A nanobody against a bacterial nucleotidyl transferase domain

The target is a polymerase nucleotidyl transferase domain-containing protein from Pseudomonadota: MPELALERLDMQPQHLALLRELLHQHLPQAEVWAYGSRVNGDGHEASDLDLVVRQPADPKQETPALWEMKEALVESNLPIRVDVVDWAHIPASFHREIERAYVVVQTGSGDA

The starting binder is a nanobody (VHH): DVQLVESGGGLVQPGGSLRLSCAASGDTSGINRTGWYRQAPGKQRELVATILIDGSTQYADSVKGRFTISRDNAKNTVYLQMNSLRPEDTAVYYCNAKVIQPGLGFSYYWGQGTLVTVSS

Computed backbone of the complex, before any changes:
């Protein structure tokens, strides 16, 4: 199953709540997935948080204002290094790796 | 596996420039992040700059405006252009790659390092 339940994301609830608030405030229309060590059971408190942002209507389009969201993460109290990449700017082989297992953090389609 | 080989280190006077190269070989298609770290004698290894698979970059505050990380995908090589070098930039510089693996984890690979000495 490529999409995993939110409970599979290895992240303290207060940190997840802060992350989701920042994503919704800055990128309310973007779909955001988590992948990597915090999703596959290899996570620990010092692990990076790996995110990819997608435009749900057209995943080939870059996400505007991604720079502003990254700045908000740096300025926040979130004590985790966050690597954020734009789905539109990564190769198809990497799309396939992410699609093997991910957690949806934000759907982006106005479901907020 | 991924192998990383750094080059371009050397002795340079304050105010000078160097360009470091990190050539990647092996299974490079899964590289998520490549970064430069440095370690001065008696100090902990510290982040200098990173470049992610989507091309976005991040720098340590101490090098912003002086160092530039870049990538040539055709050569599987990441560069660190170091300008306006200072004695405190003296360190062994290491390349690191964060690589996504089958089974959805990350493995981390390090080069052996290249020495940069900034001295009058």
């Amino acid at each position: 199953m490529p999409e995993l339940a939110l409970e599979r994301l290895d992240m303290q609830p207060q940190h997840l709540a802060l992350l989701r608030e920042l994503l919704h405030q800055h990128l309310p229309q973007a779909e955001v997935w988590a992948y990597g060590s915090r999703v596959n059971g290899d996570g620990h408190e010092a692990s990076d948080l790996d995110l990819v942002v997608r435009q749900p209507a057209d995943p080939k389009q870059e996400t505007p204002a991604l720079w502003e969201m990254k700045e908000a993460l740096v300025e926040s109290n979130l004590p985790i290094r966050v690597d954020v990449v734009d789905w539109a700017h990564i190769p198809a082989s990497f799309h396939r790796e992410i699609e093997r297992a991910y957690v949806v953090v934000q759907t982006g389609s106005g479901d907020a | 596996d991924v192998q990383l080989v750094e080059s371009g280190g050397g002795l340079v006077q304050p105010g000078g420039s160097l360009r470091l190269s990190c050539a990647a070989s092996g299974d490079t298609s899964g590289i998520n992040r490549t970064g430069w770290y440095r370690q001065a004698p008696g100090k902990q290894r510290e982040l200098v700059a990173t470049i992610l698979i989507d091309g976005s970059t991040q720098y340590a505050d101490s090098v912003k405006g002086r160092f530039t990380i870049s990538r040539d995908n055709a050569k599987n090589t990441v560069y660190l252009q170091m300008n306006s070098l200072r004695p405190e930039d003296t360190a062994v510089y290491y390349c690191n790659a964060k690589v996504i693996q089958p089974g959805l984890g990350f493995s981390y690979y390090w080069g052996q390092g290249t020495l940069v000495t900034v001295s009058s």

The site on the target combines an acidic cluster, D48, D50 and D83, with a largely nonpolar surface formed by Y35, V85, I90, P91 and F94. The basic residues K70 and R81 also face the binder, which engages the site through its loops CDR1, CDR2 and CDR3. Numbering is sequential along each chain and follows no antibody scheme.

Every structure and binding outcome here is computed, and none is measured. Each step modifies the parent sequence, meaning the best design so far.

According to the prediction, I100L in CDR3 makes the binder better at holding the target. Isoleucine lies against target Y35, F94 and E97, whereas leucine keeps only F94 and E97. The contacts do not explain the gain, though moving the side-chain branch away from the backbone may ease the fit. I100L enters the parent sequence.

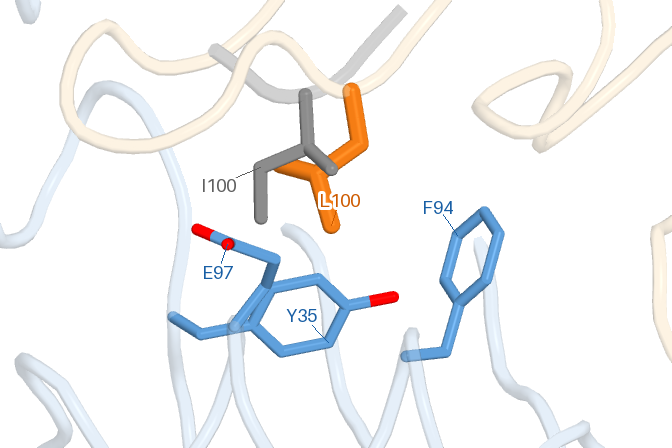
I100L beside target Y35, F94 and E97, with the old side chain gray, the new one orange and target residues blue. Here and below, any dashes link polar atoms that lie close in one sampled model; some don't hold up in repeat predictions, and the text doesn't count them.

Of the parent sequence and its N32I variant, the better predicted binder is the parent, by far. In CDR1, asparagine rests against target F94 and hydrogen-bonds to Y35. Isoleucine preserves the F94 contact but cannot form the bond, and binder I53 loses touch with target I90. These losses apparently outweigh a new salt bridge from binder D54 to target K70.

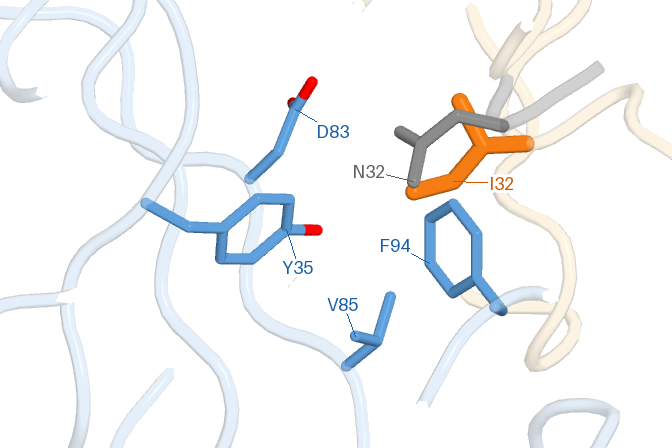
N32I with target Y35, D83, V85 and F94.

With R33K, the binder is expected to hold the target less strongly. Either side chain at this CDR1 position forms salt bridges to target D48 and D83, close to the like-charged R81, although close packing shifts from R81 to D83. Charge alone seems insufficient, and arginine's flat guanidinium group may fit better between the carboxylates and against another arginine.

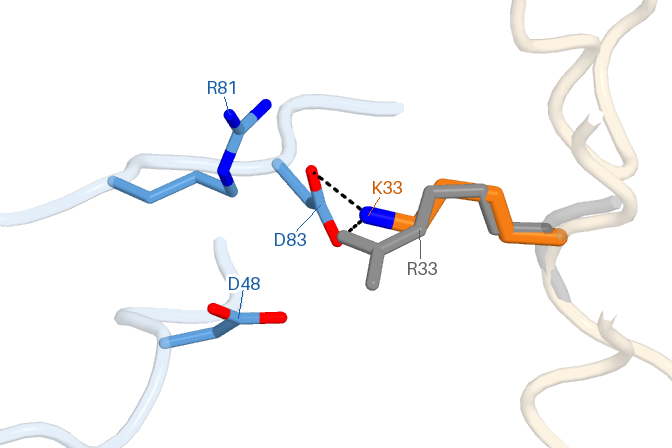
R33K with target D48, R81 and D83.

If the binder acquires R33E+P102N, the modelled complex is far less stable. The variant cannot be placed reliably on the target. Glutamate would bring negative charge toward target D48 and D83, a likely source of repulsion, but the step also replaces a CDR3 proline that leans on target E97, and the effects cannot be separated.

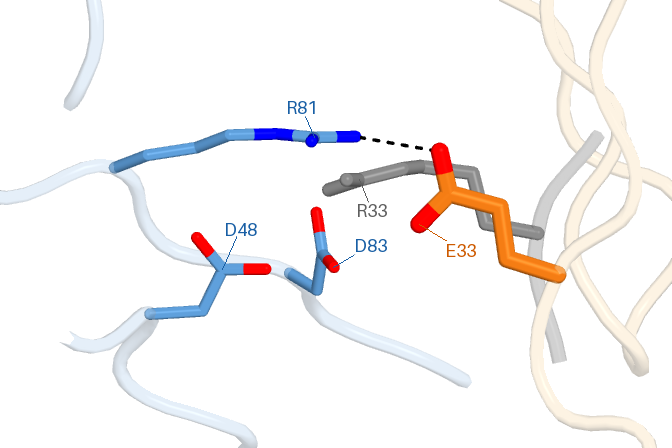
R33E with target D48, R81 and D83.

Computed against the parent sequence, I31A is essentially neutral for binding. This CDR1 isoleucine only grazes target F94, and alanine makes no lasting contact, so there is probably little to lose. The substitution is not carried forward.

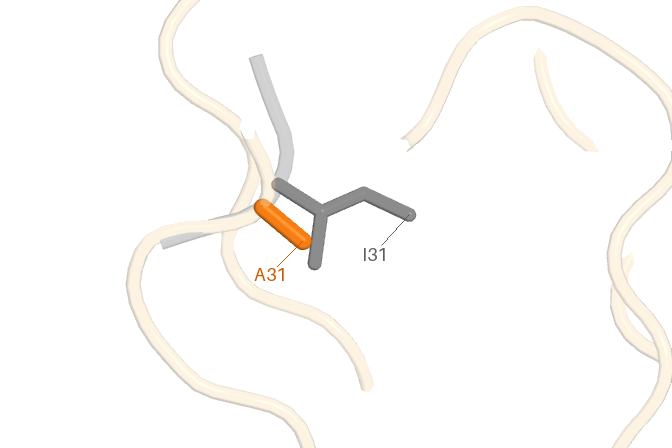
I31A, with no target residue near enough to be drawn.

The prediction for G30L+F106T is a better hold on the target. In CDR1, a glycine that scarcely reaches target F94 becomes a leucine lying against F94 and E97. In CDR3, phenylalanine's packing with target Y35, G36 and D50 gives way to threonine's light touch on S37 and D50, while binder L100 gains contact with Y35. Better coverage of the nonpolar surface is a plausible cause, though neither substitution can be credited alone. Both join I100L in the parent sequence.

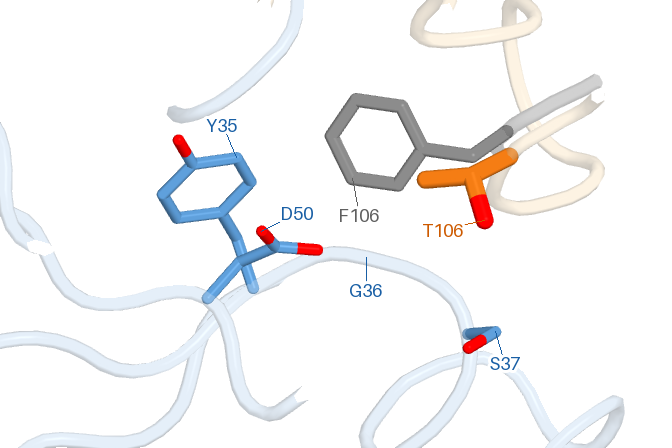
F106T with target Y35, G36, S37 and D50.

Between this parent sequence and the D54Y+T106F variant, the prediction strongly favors the parent. No dependable binding arrangement emerges for the variant. Binder D54, in CDR2, normally sits against target V85 and H89 and hydrogen-bonds to the backbone of D86. Since earlier designs accommodate F106, the bulky tyrosine is the likelier cause, although it is not tested alone.

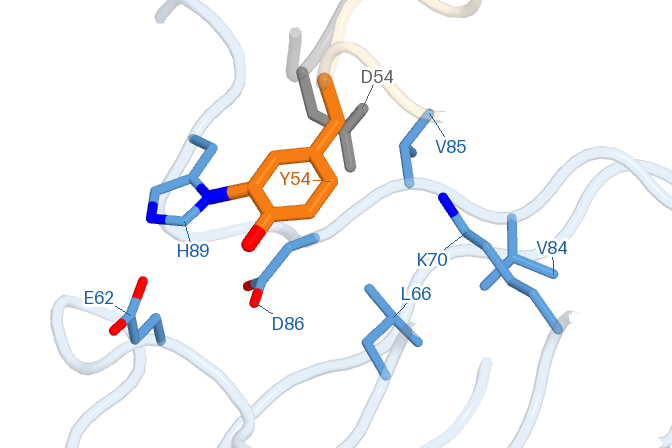
D54Y with target residues including K70, V85, D86 and H89.

Carrying Y108E, the binder is predicted to bind about as strongly as before. This CDR3 position trades a hydrogen bond to target D48 for a negative charge beside it. A new backbone hydrogen bond between binder T106 and target S37 may offset the cost. The parent sequence keeps Y108.

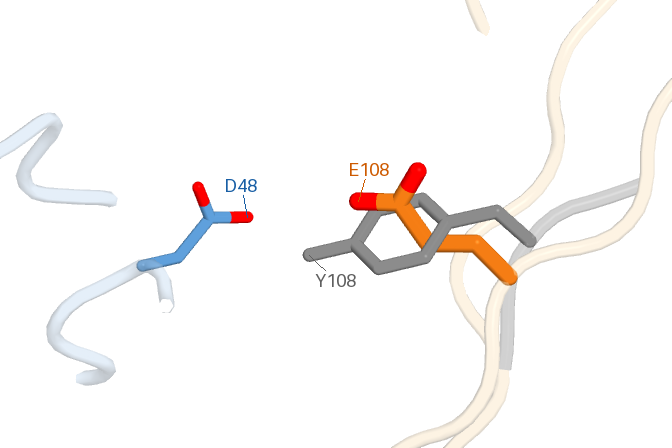
Y108E beside target D48.

Assuming the binder acquires Q101R, the computed complex is about as stable as before. Neither side chain at this CDR3 position engages the target consistently, so the added charge presumably finds no partner. Q101 stays.

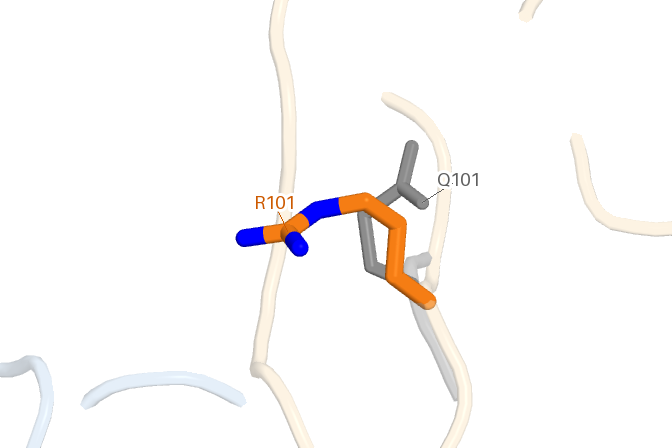
Q101R, with no target residue close enough to show.

Compared with the parent sequence, D54T has a strongly negative computed effect on binding. Threonine still meets target V85 and H89, but the hydrogen bond to the D86 backbone disappears, as does the contact of binder I53 with target I90. A new hydrogen bond from binder T106 to target S37 does not compensate. Together with the tyrosine variant, this suggests that aspartate's carboxylate anchors CDR2.

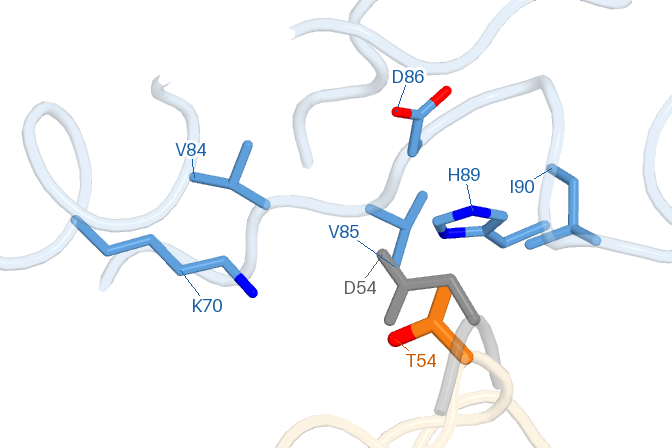
D54T with target residues including V85, D86, H89 and I90.

By prediction, L100M leaves the binder about equally good at holding the target. Leucine now contacts target Y35 and F94, and methionine keeps both while also reaching E97. A flexible nonpolar chain of similar size appears to serve equally well, and L100 is retained.

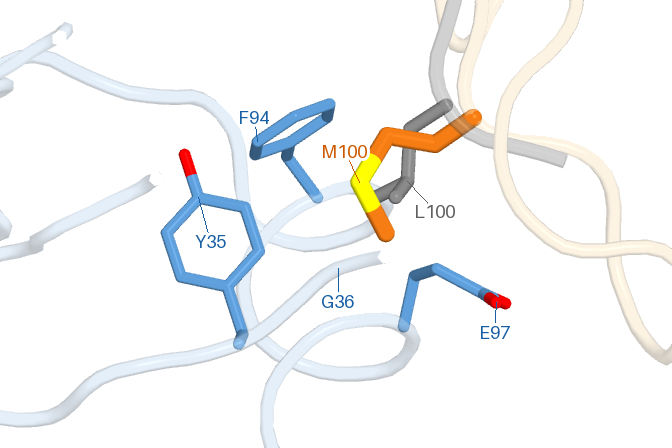
L100M with target Y35, G36, F94 and E97.

Of the parent sequence and the I53M+L104T variant, the parent is the better modelled binder. In CDR2, isoleucine fits against target I90, P91 and F94, and methionine exchanges the P91 contact for V85. Position 104 in CDR3 only brushes target N40 and D42 with either residue. The altered shape at 53 is therefore the more plausible cause, though the step does not isolate it.

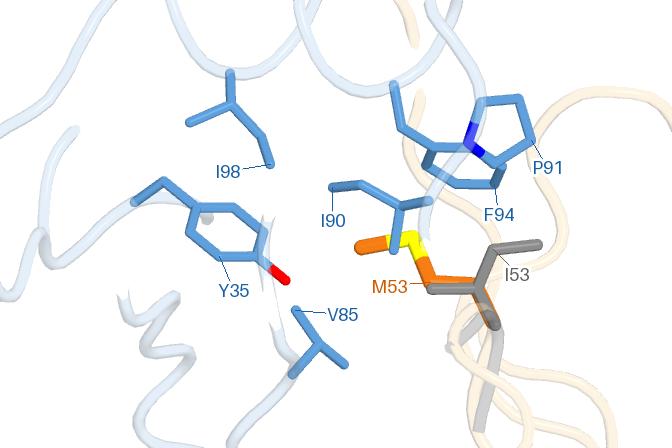
I53M with target residues including V85, I90, P91 and F94.

With I31D+Y108F, binding is expected to be far weaker. The variant has no trustworthy placement on the target. Phenylalanine lacks the hydroxyl for tyrosine's hydrogen bond to target D48, and aspartate would put a charge near the nonpolar target F94. Because Y108E gives up that bond without a net penalty, suspicion falls on I31D or on the combination.

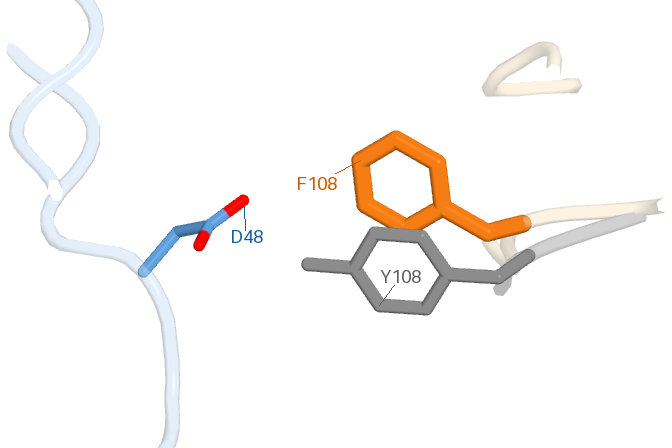
Y108F near target D48, with the variant laid onto the parent's pose.

If the binder takes on L100T, the predicted complex is less stable. Leucine's close packing with target Y35 and F94 dwindles to a marginal touch. Threonine is probably too short and too polar to cover these aromatic rings.

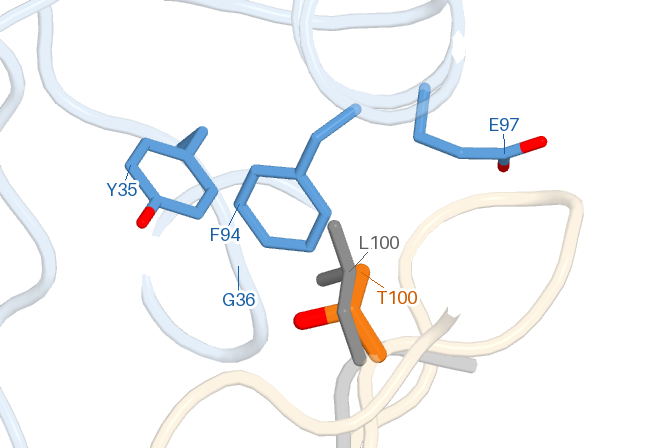
L100T with target Y35, G36, F94 and E97.

Set against the parent sequence, L104Y leaves computed binding about level. Both side chains merely skim the target loop residues N40 and D42, which suggests a peripheral position where a larger ring has little to gain. The substitution is not kept.

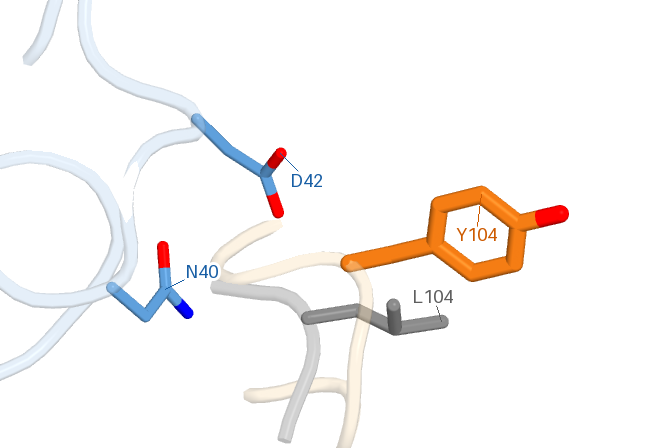
L104Y with target N40 and D42.

According to the prediction, I53Q makes the binder worse at holding the target. Glutamine meets the same target residues as isoleucine, I90, P91 and F94, so the difference may lie in chemistry. An amide pays to shed water, and these nonpolar side chains offer no hydrogen bonds in return.

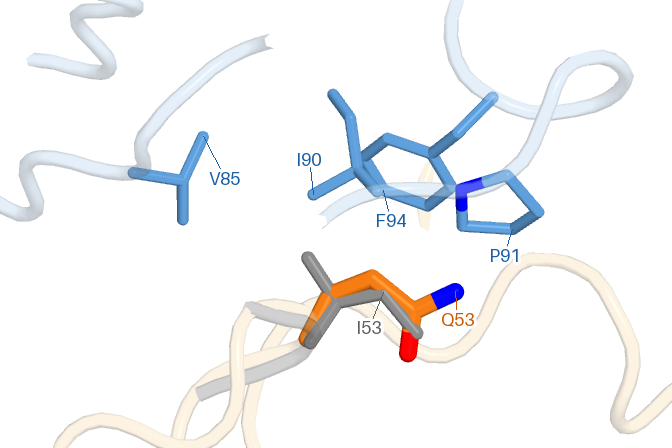
I53Q with target V85, I90, P91 and F94.

Between the parent sequence and the R33V variant, the parent is much the better predicted binder. No convincing bound arrangement is found for the variant. Short, uncharged valine cannot replace the salt bridges to target D48 and D83. Their loss may explain why it fares worse than lysine, which preserves them.

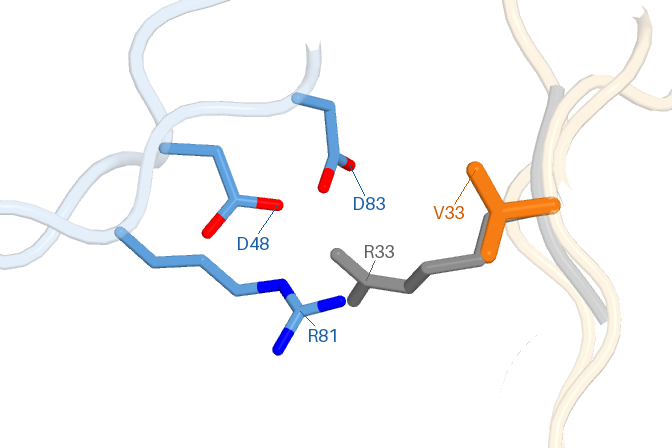
R33V near target D48, R81 and D83, with the variant laid onto the parent's pose.

Given L100A+L104S, the binder is predicted to bind less strongly. Alanine at 100 no longer reaches target Y35 and F94. Binder S104 and G105 gain backbone hydrogen bonds to target N40 and D42, respectively, but these apparently cannot replace the lost packing, a reading consistent with L100T.

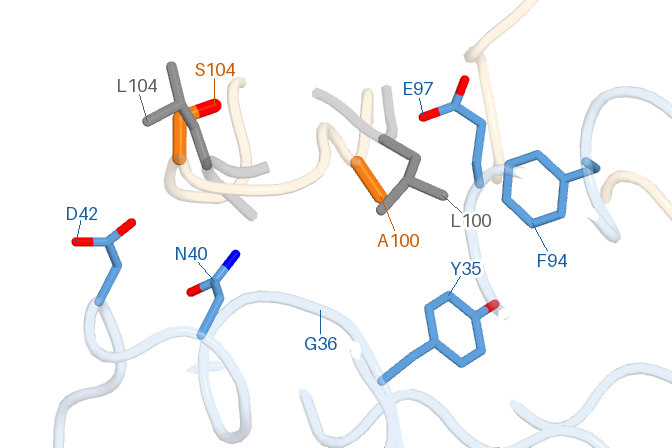
L100A+L104S with target residues including Y35, N40, D42 and F94.

Assuming the binder acquires S56F+Y108S, the modelled complex is less stable. In CDR2, the hydrogen bond from serine 56 to target K70 becomes a nonpolar contact, while position 108 loses its bond to target D48. Binder D54 gains a salt bridge to target K70 and binder T106 gains hydrogen bonding to target S37, yet the balance is unfavorable. The contacts do not settle which substitution is responsible.

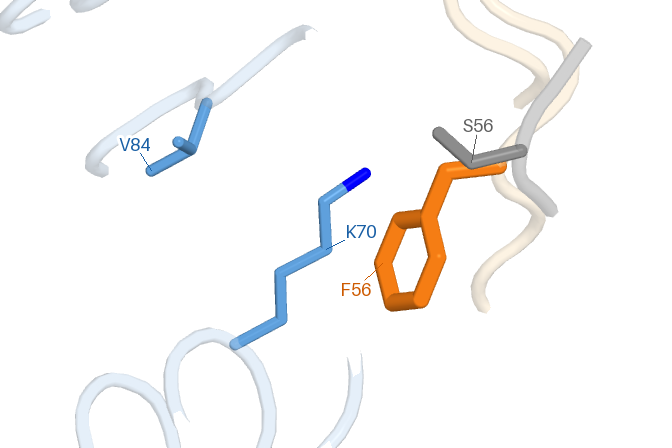
S56F with target K70 and V84.

The best design overall carries G30L+I100L+F106T and is predicted to bind far better than the starting nanobody, with a confidently modelled interface. Its sequence is: DVQLVESGGGLVQPGGSLRLSCAASGDTSLINRTGWYRQAPGKQRELVATILIDGSTQYADSVKGRFTISRDNAKNTVYLQMNSLRPEDTAVYYCNAKVLQPGLGTSYYWGQGTLVTVSS

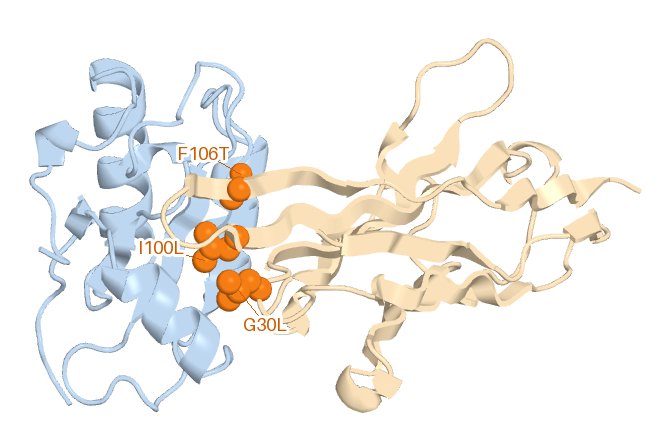
The final complex, with the target pale blue, the binder pale orange and the side chains that differ from the start as orange spheres.

The predictions favor a binder that meets the target's acidic cluster with positive charge, preferably arginine at 33, alongside K98, which forms salt bridges to target D48, D50 and D83 but is never varied. Around target F94 they favor nonpolar side chains of suitable reach: isoleucine at 53, leucine or methionine at 100, and leucine at 30, introduced together with threonine at 106. Hydrogen bonds from binder N32 to target Y35 and from binder D54 to the target D86 backbone appear to hold this packing in place, and the bond from binder S56 to target K70 may help.

Binder positions 31, 101, 104 and 108 each tolerate the single substitution tried, without predicted gain. The predictions argue against removing or reversing the charge at 33, sacrificing the hydrogen bonds at 32 and 54, placing a polar residue at 53 or a short one at 100, and, less certainly, introducing an acid at 31.